Editing a minibinder against a RimJ/RimL family N-acetyltransferase

The target is a RimJ/RimL family protein N-acetyltransferase from Paludibacterium: MIELRTQRLTLRQLIETDRDFFFQLNRLPAVMRHIDPARSDAVIERKFQQRMPSWTPEVEHWLALAVIERTSGRPIGLHGFKLASPPLGPAELGYMFLPDSQGQGFAQEATGAVLDFAFDICGLHKATATVTAGNHASEKLLQRMGFRLEGRLRAEYRMDGAWHDDLKYGLLATDRC

The starting design is a 63-residue minibinder: PREAIVYLKGRFFLLIYYDSGEVRAFEIKDGILREFPVEGLHTELSYSEVFDKVEAVIEEEEQ

Modelled complex:
């Protein structure tokens, strides 16, 4: 069992009672517009079930953490990573936050704890993130966390009748102070 | 035994829940486990109650 406590947040592994919240996030256009706006309920259910087994560095599924505001007990987001070559990195980060919980530094606070876990406990050499070009909130977050832009994949995916670029960011364990 | 890894105030702890009813806490630092004594830990406490007790000892050390 893994739990990360920050000043304002508890990040813990998903449990069955998180199912409705997981669906809520995955159905919100404001959350999903830069990720995957066309997820069916069948796809959301499959993704939830894939994340329910216990996580260790040897597994191929996501470490998926519910992000919970400590004072209210309210779930506000999801955070975690998937290993590219278990038990080895890079750790590919993923996160989603409710719209009313954005702009309060929660993503940065959660990401700090997740990176500490990836580097200090899992001993990983690198974390990565993929951001749709134009997702300025995520671009700024990753830059503030010390991630470096490593590439831009032109017209990598199609959304709303247009092709979009993907930005590839990386952070090495040795880049941290 | 059941195990939990918990991050509290920037530090990592391993909690081991024994079938005897005992819970023991260890700090994980630089890949090394060192026992972190916390009074009153037992398996009938919720995870949250155990974590609160560990956090309280951390706060006591810092004061």
């Amino acid at each position: 069992m893994i739990e990360l406590r920050t000043q304002r947040l508890t990040l813990r592994q998903l449990i069955e009672t998180d199912r409705d919240f997981f669906f809520q996030l995955n159905r919100l256009p404001a959350v999903m517009r830069h990720i995957d706006p066309a997820r069916s309920d069948a796809v959301i259910e499959r993704k939830f079930q894939q994340r329910m087994p216990s996580w260790t560095p040897e597994v191929e599924h996501w470490l998926a953490l519910a992000v919970i505001e400590r004072t209210s007990g309210r779930p506000i987001g999801l955070h975690g990573f998937k290993l590219a070559s278990p038990p080895l990195g890079p750790a590919e980060l993923g996160y989603m936050f409710l719209p009313d919980s954005q702009g309060q530094g929660f993503a940065q606070e959660a990401t700090g704890a997740v990176l500490d876990f990836a580097f200090d406990i899992c001993g990983l050499h690198k974390a990565t993130a993929t951001v749709t070009a134009g997702n300025h909130a995520s671009e700024k977050l990753l830059q503030r966390m010390g991630f470096r832009l490593e590439g831009r994949l032109r017209a990598e995916y199609r959304m709303d009748g247009a092709w979009h670029d993907d930005l590839k960011y990386g952070l090495l364990a040795t880049d941290r102070c | 035994p059941r195990e939990a890894i918990v991050y509290l105030k920037g530090r990592f702890f391993l909690l081991i829940y024994y079938d005897s009813g005992e819970v023991r806490a260890f700090e994980i630092k630089d890949g090394i486990l060192r026992e972190f004594p916390v009074e009153g830990l037992h398996t009938e406490l919720s995870y949250s109650e155990v974590f609160d007790k560990v956090e309280a000892v951390i706060e006591e050390e810092e004061q």

All structures and binding effects here come from computation, not measurement.

The site combines the target's N-terminal strand, Met1 to Arg5, with a helix carrying Ala113, Asp116, Phe117 and Ile121. The binder's first strand pairs with the target's through backbone hydrogen bonds from Glu3, Ile5 and Tyr7. Binder Tyr7, Phe12 and Ile28 reach the target helix, while the binder's own helix faces target Met1, Glu3 and Arg5. Each variant carries edits to the binder and is compared with the template, the best design so far.

As a result of p.Tyr17Arg/p.Ser48Asp, predicted affinity increases. Ser48 only grazes target Arg5, whereas Asp48 forms a salt bridge with it, despite lying near the like charge of target Glu3. Position 17 has no steady target contact before or after, so the bridge is the likelier cause, though it is not tested alone. This variant becomes the template.

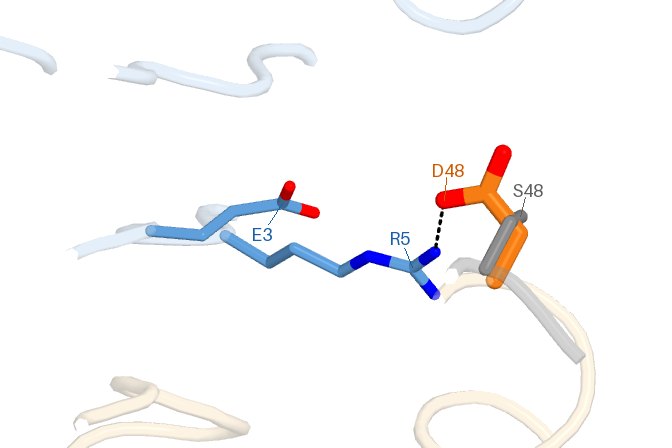
p.Ser48Asp beside target Glu3 and Arg5, with the old side chain gray, the new one orange and target residues blue. In every panel, a dashed line is a polar contact in that particular model; the description keeps to bonds found in a majority of the models.

p.Ile5Tyr/p.Asp48Gln/p.Phe51Asn is predicted to be strongly unfavorable for binding. The model cannot place this variant reliably, so its contacts are unknown. Gln48 lacks the charge that paired with target Arg5, and Asn51 lacks the ring that rested against target Met1, Glu3 and Arg5. Tyr5 also adds bulk to the pairing strand. The template stays.

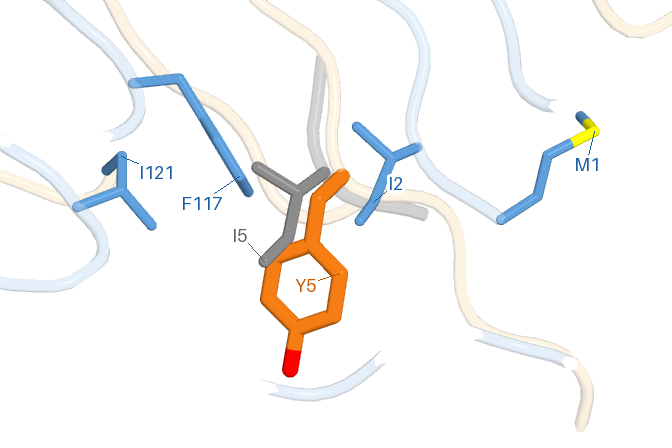
p.Ile5Tyr with target Met1, Ile2, Phe117 and Ile121.

For p.Ile5Arg/p.Leu8Tyr/p.Glu55Gln, the model expects binding to fall sharply. No dependable complex emerges. Ile5 hydrogen-bonds to target Met1 and Glu3 through its backbone, which arginine could also do, but its branched, nonpolar side chain may help hold the strand in place. Tyr8 enlarges a residue touching target Arg5, and Gln55 gives up salt bridges to target Arg5 and Arg70.

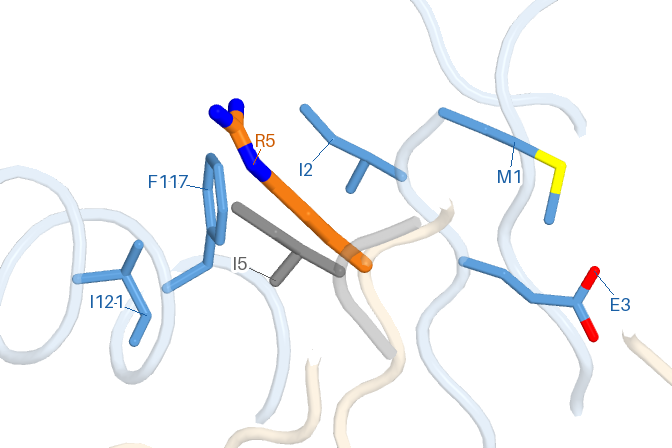
p.Ile5Arg, laid onto the template's pose, with target Met1, Glu3, Phe117 and Ile121.

With p.Leu8Phe/p.Phe12His/p.Glu55Pro installed, the design is expected to be a far inferior binder. Its position on the target becomes uncertain. In the template, Phe12 lies against target Asp116, Phe117, Asp120 and Ile121, and the more polar histidine probably suits the hydrophobic part of that patch poorly. Proline removes an acid and can distort the binder helix, while Phe8 puts a ring in place of the leucine beside target Arg5.

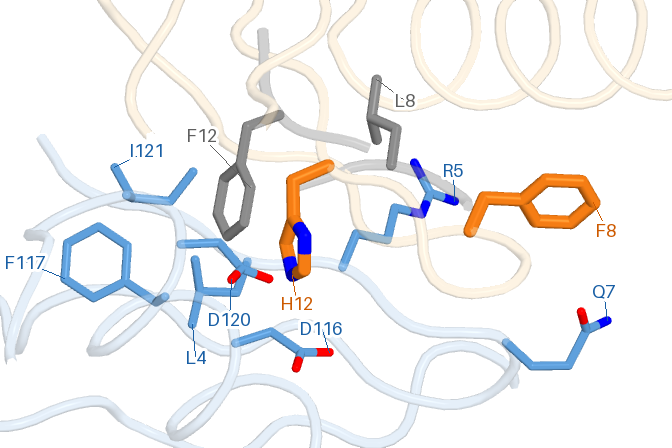
p.Phe12His and p.Leu8Phe with target Arg5, Asp116, Phe117 and Ile121.

As a result of p.Glu3Gly/p.Leu8Val, modelled affinity decreases steeply. The binding mode is unresolved. Glycine may loosen the strand where binder Glu3 makes a backbone bond to target Met1, and valine may be too short to reproduce the contact of Leu8 with target Arg5.

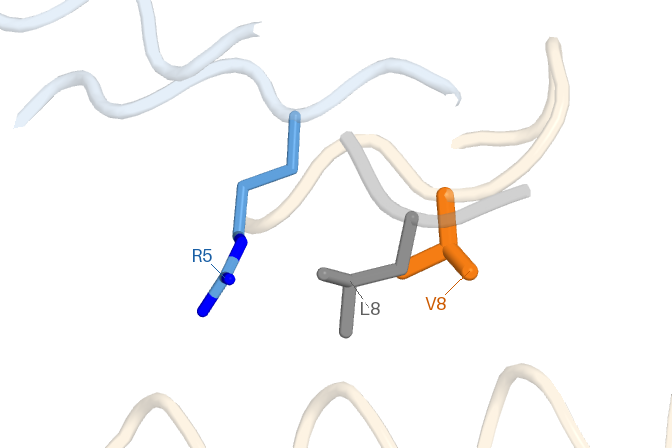
p.Leu8Val beside target Arg5.

p.Tyr7Lys/p.Tyr47Thr/p.Asp52Glu is computed to be highly unfavorable for binding. The model settles on no clear arrangement. Besides its backbone bonds to target Glu3 and Arg5, Tyr7 nestles against target Leu4, Ala113 and Asp116 and hydrogen-bonds to that aspartate. Lysine offers a complementary charge but no ring. The other edits alter the contact of Tyr47 with target Met1 and lengthen the acid that bridges to target Arg5.

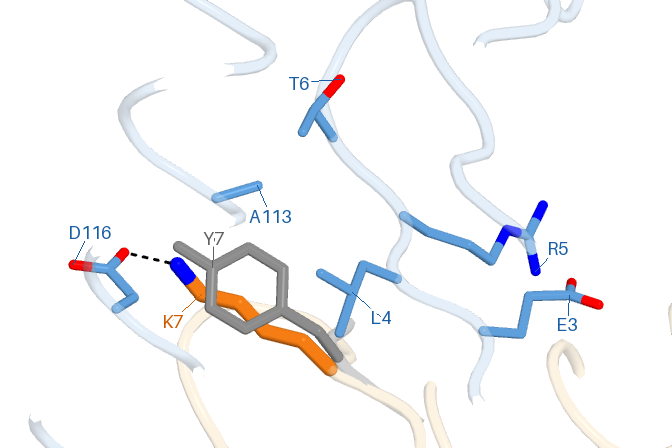
p.Tyr7Lys with target Leu4, Ala113 and Asp116.

For p.Tyr7Arg/p.Leu8Ala/p.Asp52Met, the model expects binding to fall a long way. Again the complex is ill defined. A positive charge near target Asp116 does not rescue a variant that gives up the Tyr7 ring, most of Leu8 and the Asp52 salt bridge to target Arg5.

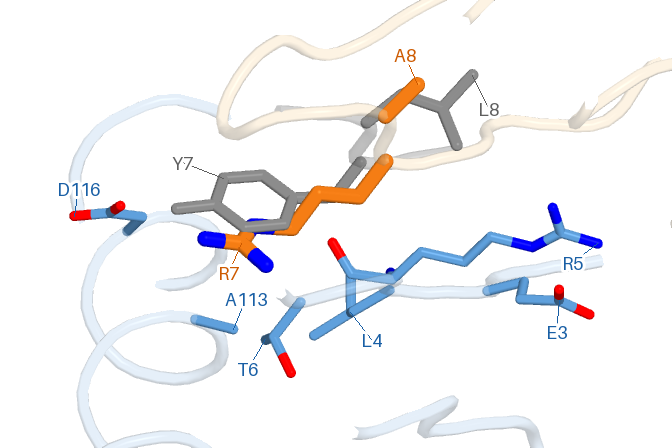
p.Tyr7Arg and p.Leu8Ala, laid onto the template's pose, with target Leu4, Arg5 and Asp116.

With p.Asp48Glu/p.Asp52Ser installed, the design is predicted to be a much weaker binder. Here the new contacts can be read. Glu48 keeps the salt bridge to target Arg5, but Ser52 loses its own and has no steady contact. Binder Val6 also slips off target Glu3. This suggests that the acid at 48 cannot stand in for the one at 52, although the longer Glu48 may share the blame.

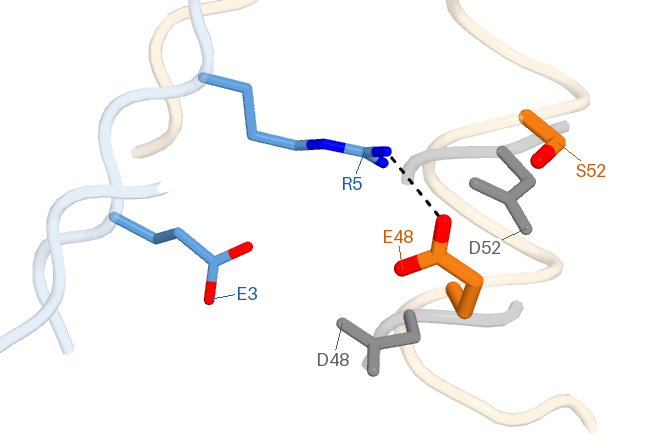
p.Asp48Glu and p.Asp52Ser with target Glu3 and Arg5.

As a result of p.Leu8Val/p.Phe51Tyr/p.Asp52Ser, predicted affinity decreases greatly. No trustworthy placement is found. All three positions touch target Arg5 in the template. Val8 and Ser52 have each appeared in a poor variant already, so little can be inferred about the hydroxyl added at 51.

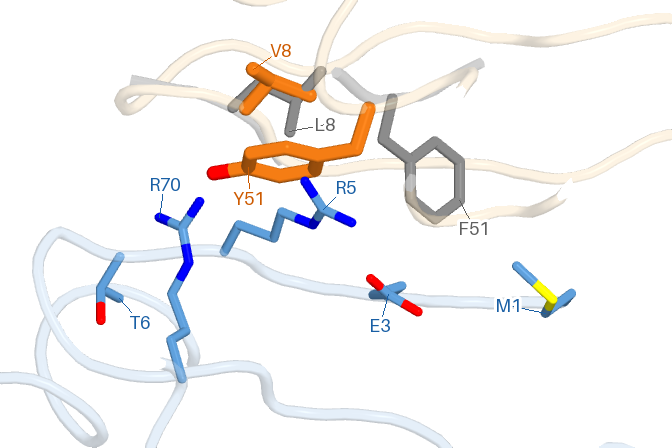
p.Phe51Tyr and p.Leu8Val, laid onto the template's pose, with target Met1, Glu3 and Arg5.

p.Tyr7Glu/p.Tyr47Trp is modelled as very unfavorable for binding. The variant does not dock convincingly. Glu7 would bring a negative charge toward target Asp116, where tyrosine supplied a hydrogen bond, and repulsion is plausible. Trp47 meanwhile enlarges the ring beside target Met1.

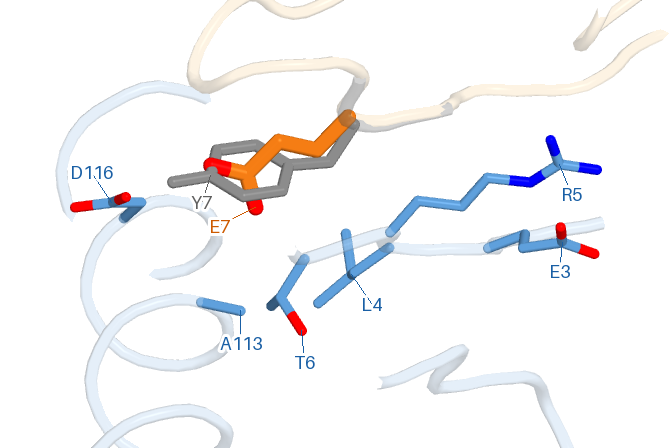
p.Tyr7Glu with target Leu4, Ala113 and Asp116.

For p.Pro37Leu/p.Ser46Thr/p.Phe51Tyr, the model expects binding to rise. Tyr51 stays against target Glu3 and Arg5 and gains a hydrogen bond to Glu3, while giving up the contact with target Met1. Binder Val6 eases away from target Glu3, and binder Glu55 loses its bridge to target Arg70. Loop positions 37 and 46 make no steady target contact before or after. A hydroxyl suits a neighboring carboxylate, making Tyr51 a plausible source of the gain, though the loop edits could act indirectly. All three edits enter the template.

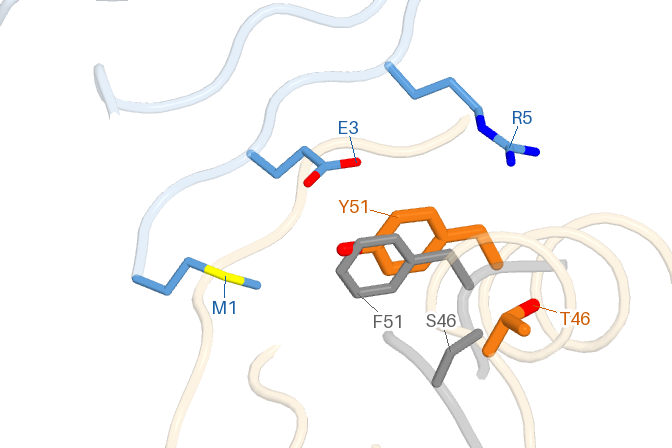
p.Phe51Tyr and p.Ser46Thr with target Met1, Glu3 and Arg5.

With p.Ala4Phe/p.Asp48Thr installed, the design is expected to be a far poorer binder. Phe4 touches target Met1 as alanine did, but Thr48 merely brushes target Arg5, with no salt bridge. Binder Glu3 and Tyr47 lose their contacts with target Met1, and Tyr51 loses its hydrogen bond to target Glu3. Both the missing charge and the added bulk could unsettle the interface.

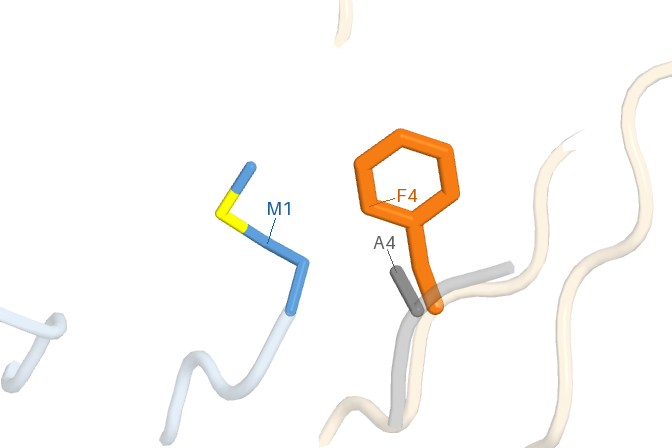
p.Ala4Phe beside target Met1.

As a result of p.Tyr7Phe/p.Leu8Tyr, computed affinity decreases drastically. The model is unsure where the binder sits. Phe7 keeps the ring but lacks the hydroxyl for bonding to target Asp116. That bond may matter, but Tyr8 could equally be crowding target Arg5.

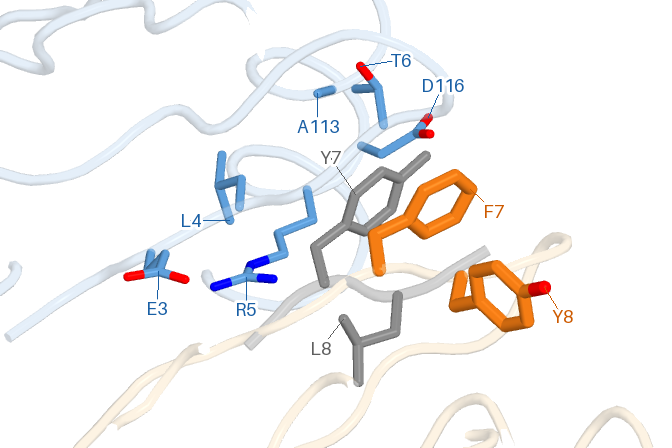
p.Tyr7Phe and p.Leu8Tyr with target Leu4, Arg5 and Asp116.

p.Val6Ala/p.Phe12Ser/p.Tyr51Arg is predicted to be deeply unfavorable for binding. No reliable complex forms. Val6 has only a glancing contact with target Glu3 to lose, but Ser12 would leave target Phe117 and Ile121 less covered. Arg51 could pair with target Glu3, yet it also brings a like charge toward target Arg5.

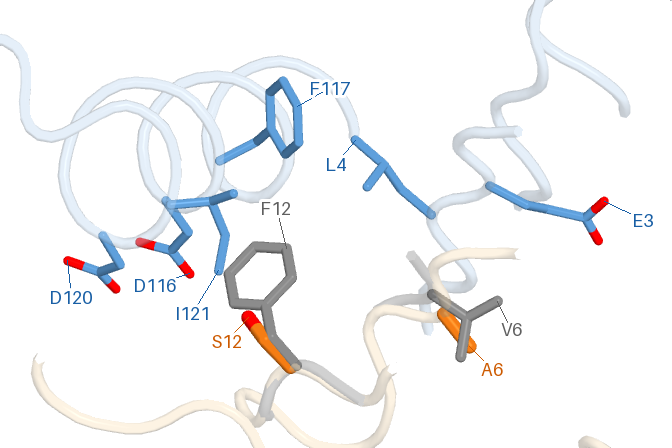
p.Phe12Ser and p.Val6Ala, laid onto the template's pose, with target Glu3, Phe117 and Ile121.

For p.Ala4Leu/p.Ile5Tyr/p.Phe12Tyr, the model expects binding to fall heavily. The placement is again doubtful. Every edit enlarges an interface residue, with Leu4 and Tyr5 at the strand pairing by target Met1 and Tyr12 against the target helix. Crowding is a reasonable guess, but it cannot be traced to one position.

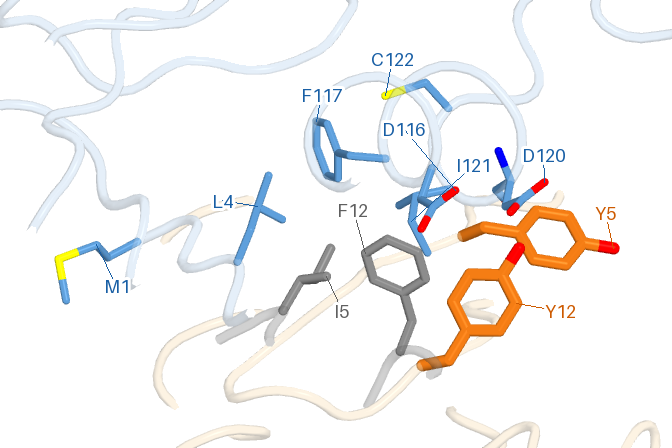
p.Phe12Tyr and p.Ile5Tyr with target Met1, Phe117 and Ile121.

With p.Leu8Ile/p.Asp52Glu installed, the design is modelled as a much inferior binder. It has no well-defined position on the target. Both edits are conservative, changing only the branching or length of side chains that meet target Arg5. Shape may therefore matter here as well as hydrophobicity and charge.

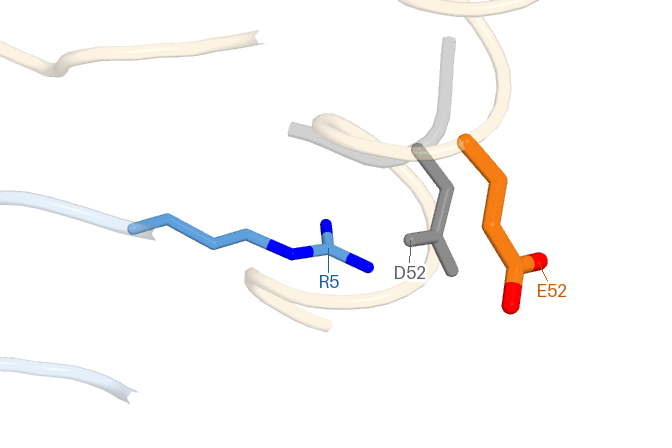
p.Asp52Glu beside target Arg5.

As a result of p.Ile5Met/p.Tyr51Lys, predicted affinity decreases sharply. The interface cannot be read with confidence. Methionine is more flexible than isoleucine and may brace the pairing strand less well. Lysine, like arginine earlier, trades the ring lying against target Glu3 and Arg5 for a mobile positive charge.

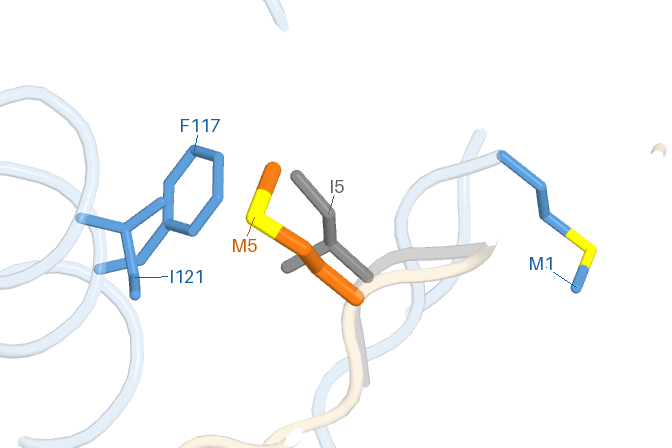
p.Ile5Met with target Met1, Phe117 and Ile121.

p.Tyr47Asn/p.Val50Ile is predicted to be favorable for binding. Tyr47 rested on target Met1, whereas Asn47 only skims target Glu3. Position 50 has no steady target contact either way, and binder Glu3 loses its backbone bond to target Met1. The contacts do not explain the gain, but they suggest that these two links to target Met1 are dispensable. This variant becomes the template.

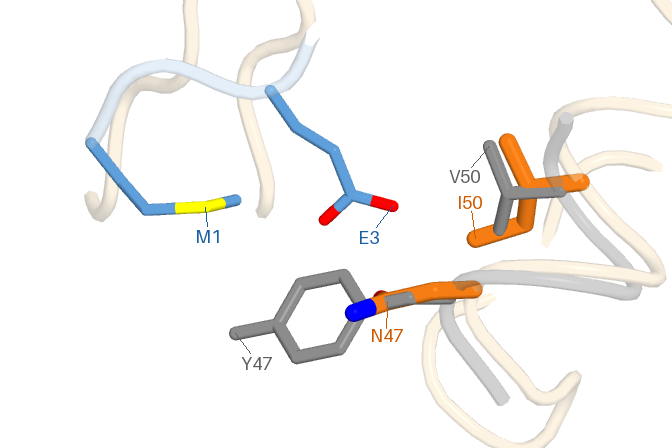
p.Tyr47Asn and p.Val50Ile with target Met1 and Glu3.

For p.Phe12Leu/p.Tyr51His, the model expects binding to fall far. It finds no convincing way to seat the binder. Leucine remains hydrophobic but offers less surface to target Phe117 and Ile121, and histidine may be too short to bond with target Glu3 as tyrosine does. The template stays.

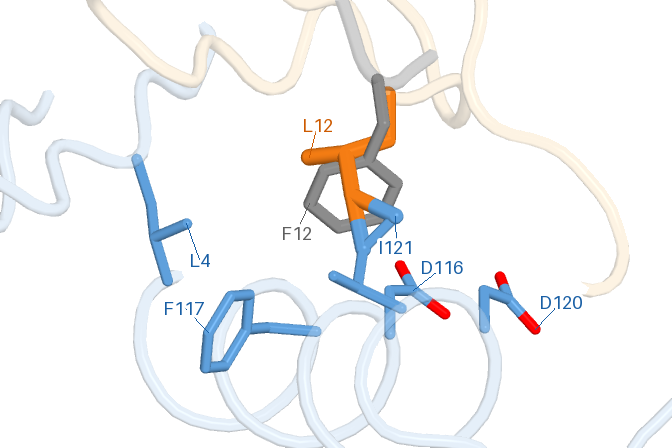
p.Phe12Leu with target Asp116, Phe117, Asp120 and Ile121.

The best design carries p.Tyr17Arg/p.Pro37Leu/p.Ser46Thr/p.Tyr47Asn/p.Ser48Asp/p.Val50Ile/p.Phe51Tyr. It is predicted to bind far better than the starting design, with a confidently modelled interface.

Its sequence is: PREAIVYLKGRFFLLIRYDSGEVRAFEIKDGILREFLVEGLHTELTNDEIYDKVEAVIEEEEQ

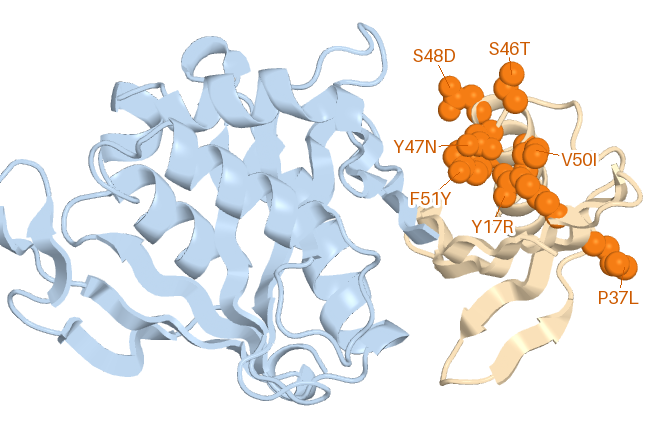
The final complex, with the target pale blue, the binder pale orange and side chains that differ from the start as orange spheres.

Against this target, the predictions favor a binder strand that pairs with the target's N-terminal strand through Ile5 and Tyr7, with a small Ala4 beside target Met1. Toward the target helix, they favor tyrosine at 7 to hydrogen-bond with target Asp116, and hydrophobic Phe12 and Ile28 to cover the patch around target Ile121. Target Arg5 is best surrounded by binder Leu8 and the acids Asp48, Asp52 and Glu55, with Tyr51 lying against it and bonding to target Glu3. Position 47 needs no ring.

The predictions disfavor variants that remove those acids, put a charge at 7 or 51, replace Phe12, or reshape positions 4, 5 and 8, even conservatively. Because edits always come in groups, these preferences are inferences and not effects proven for single residues.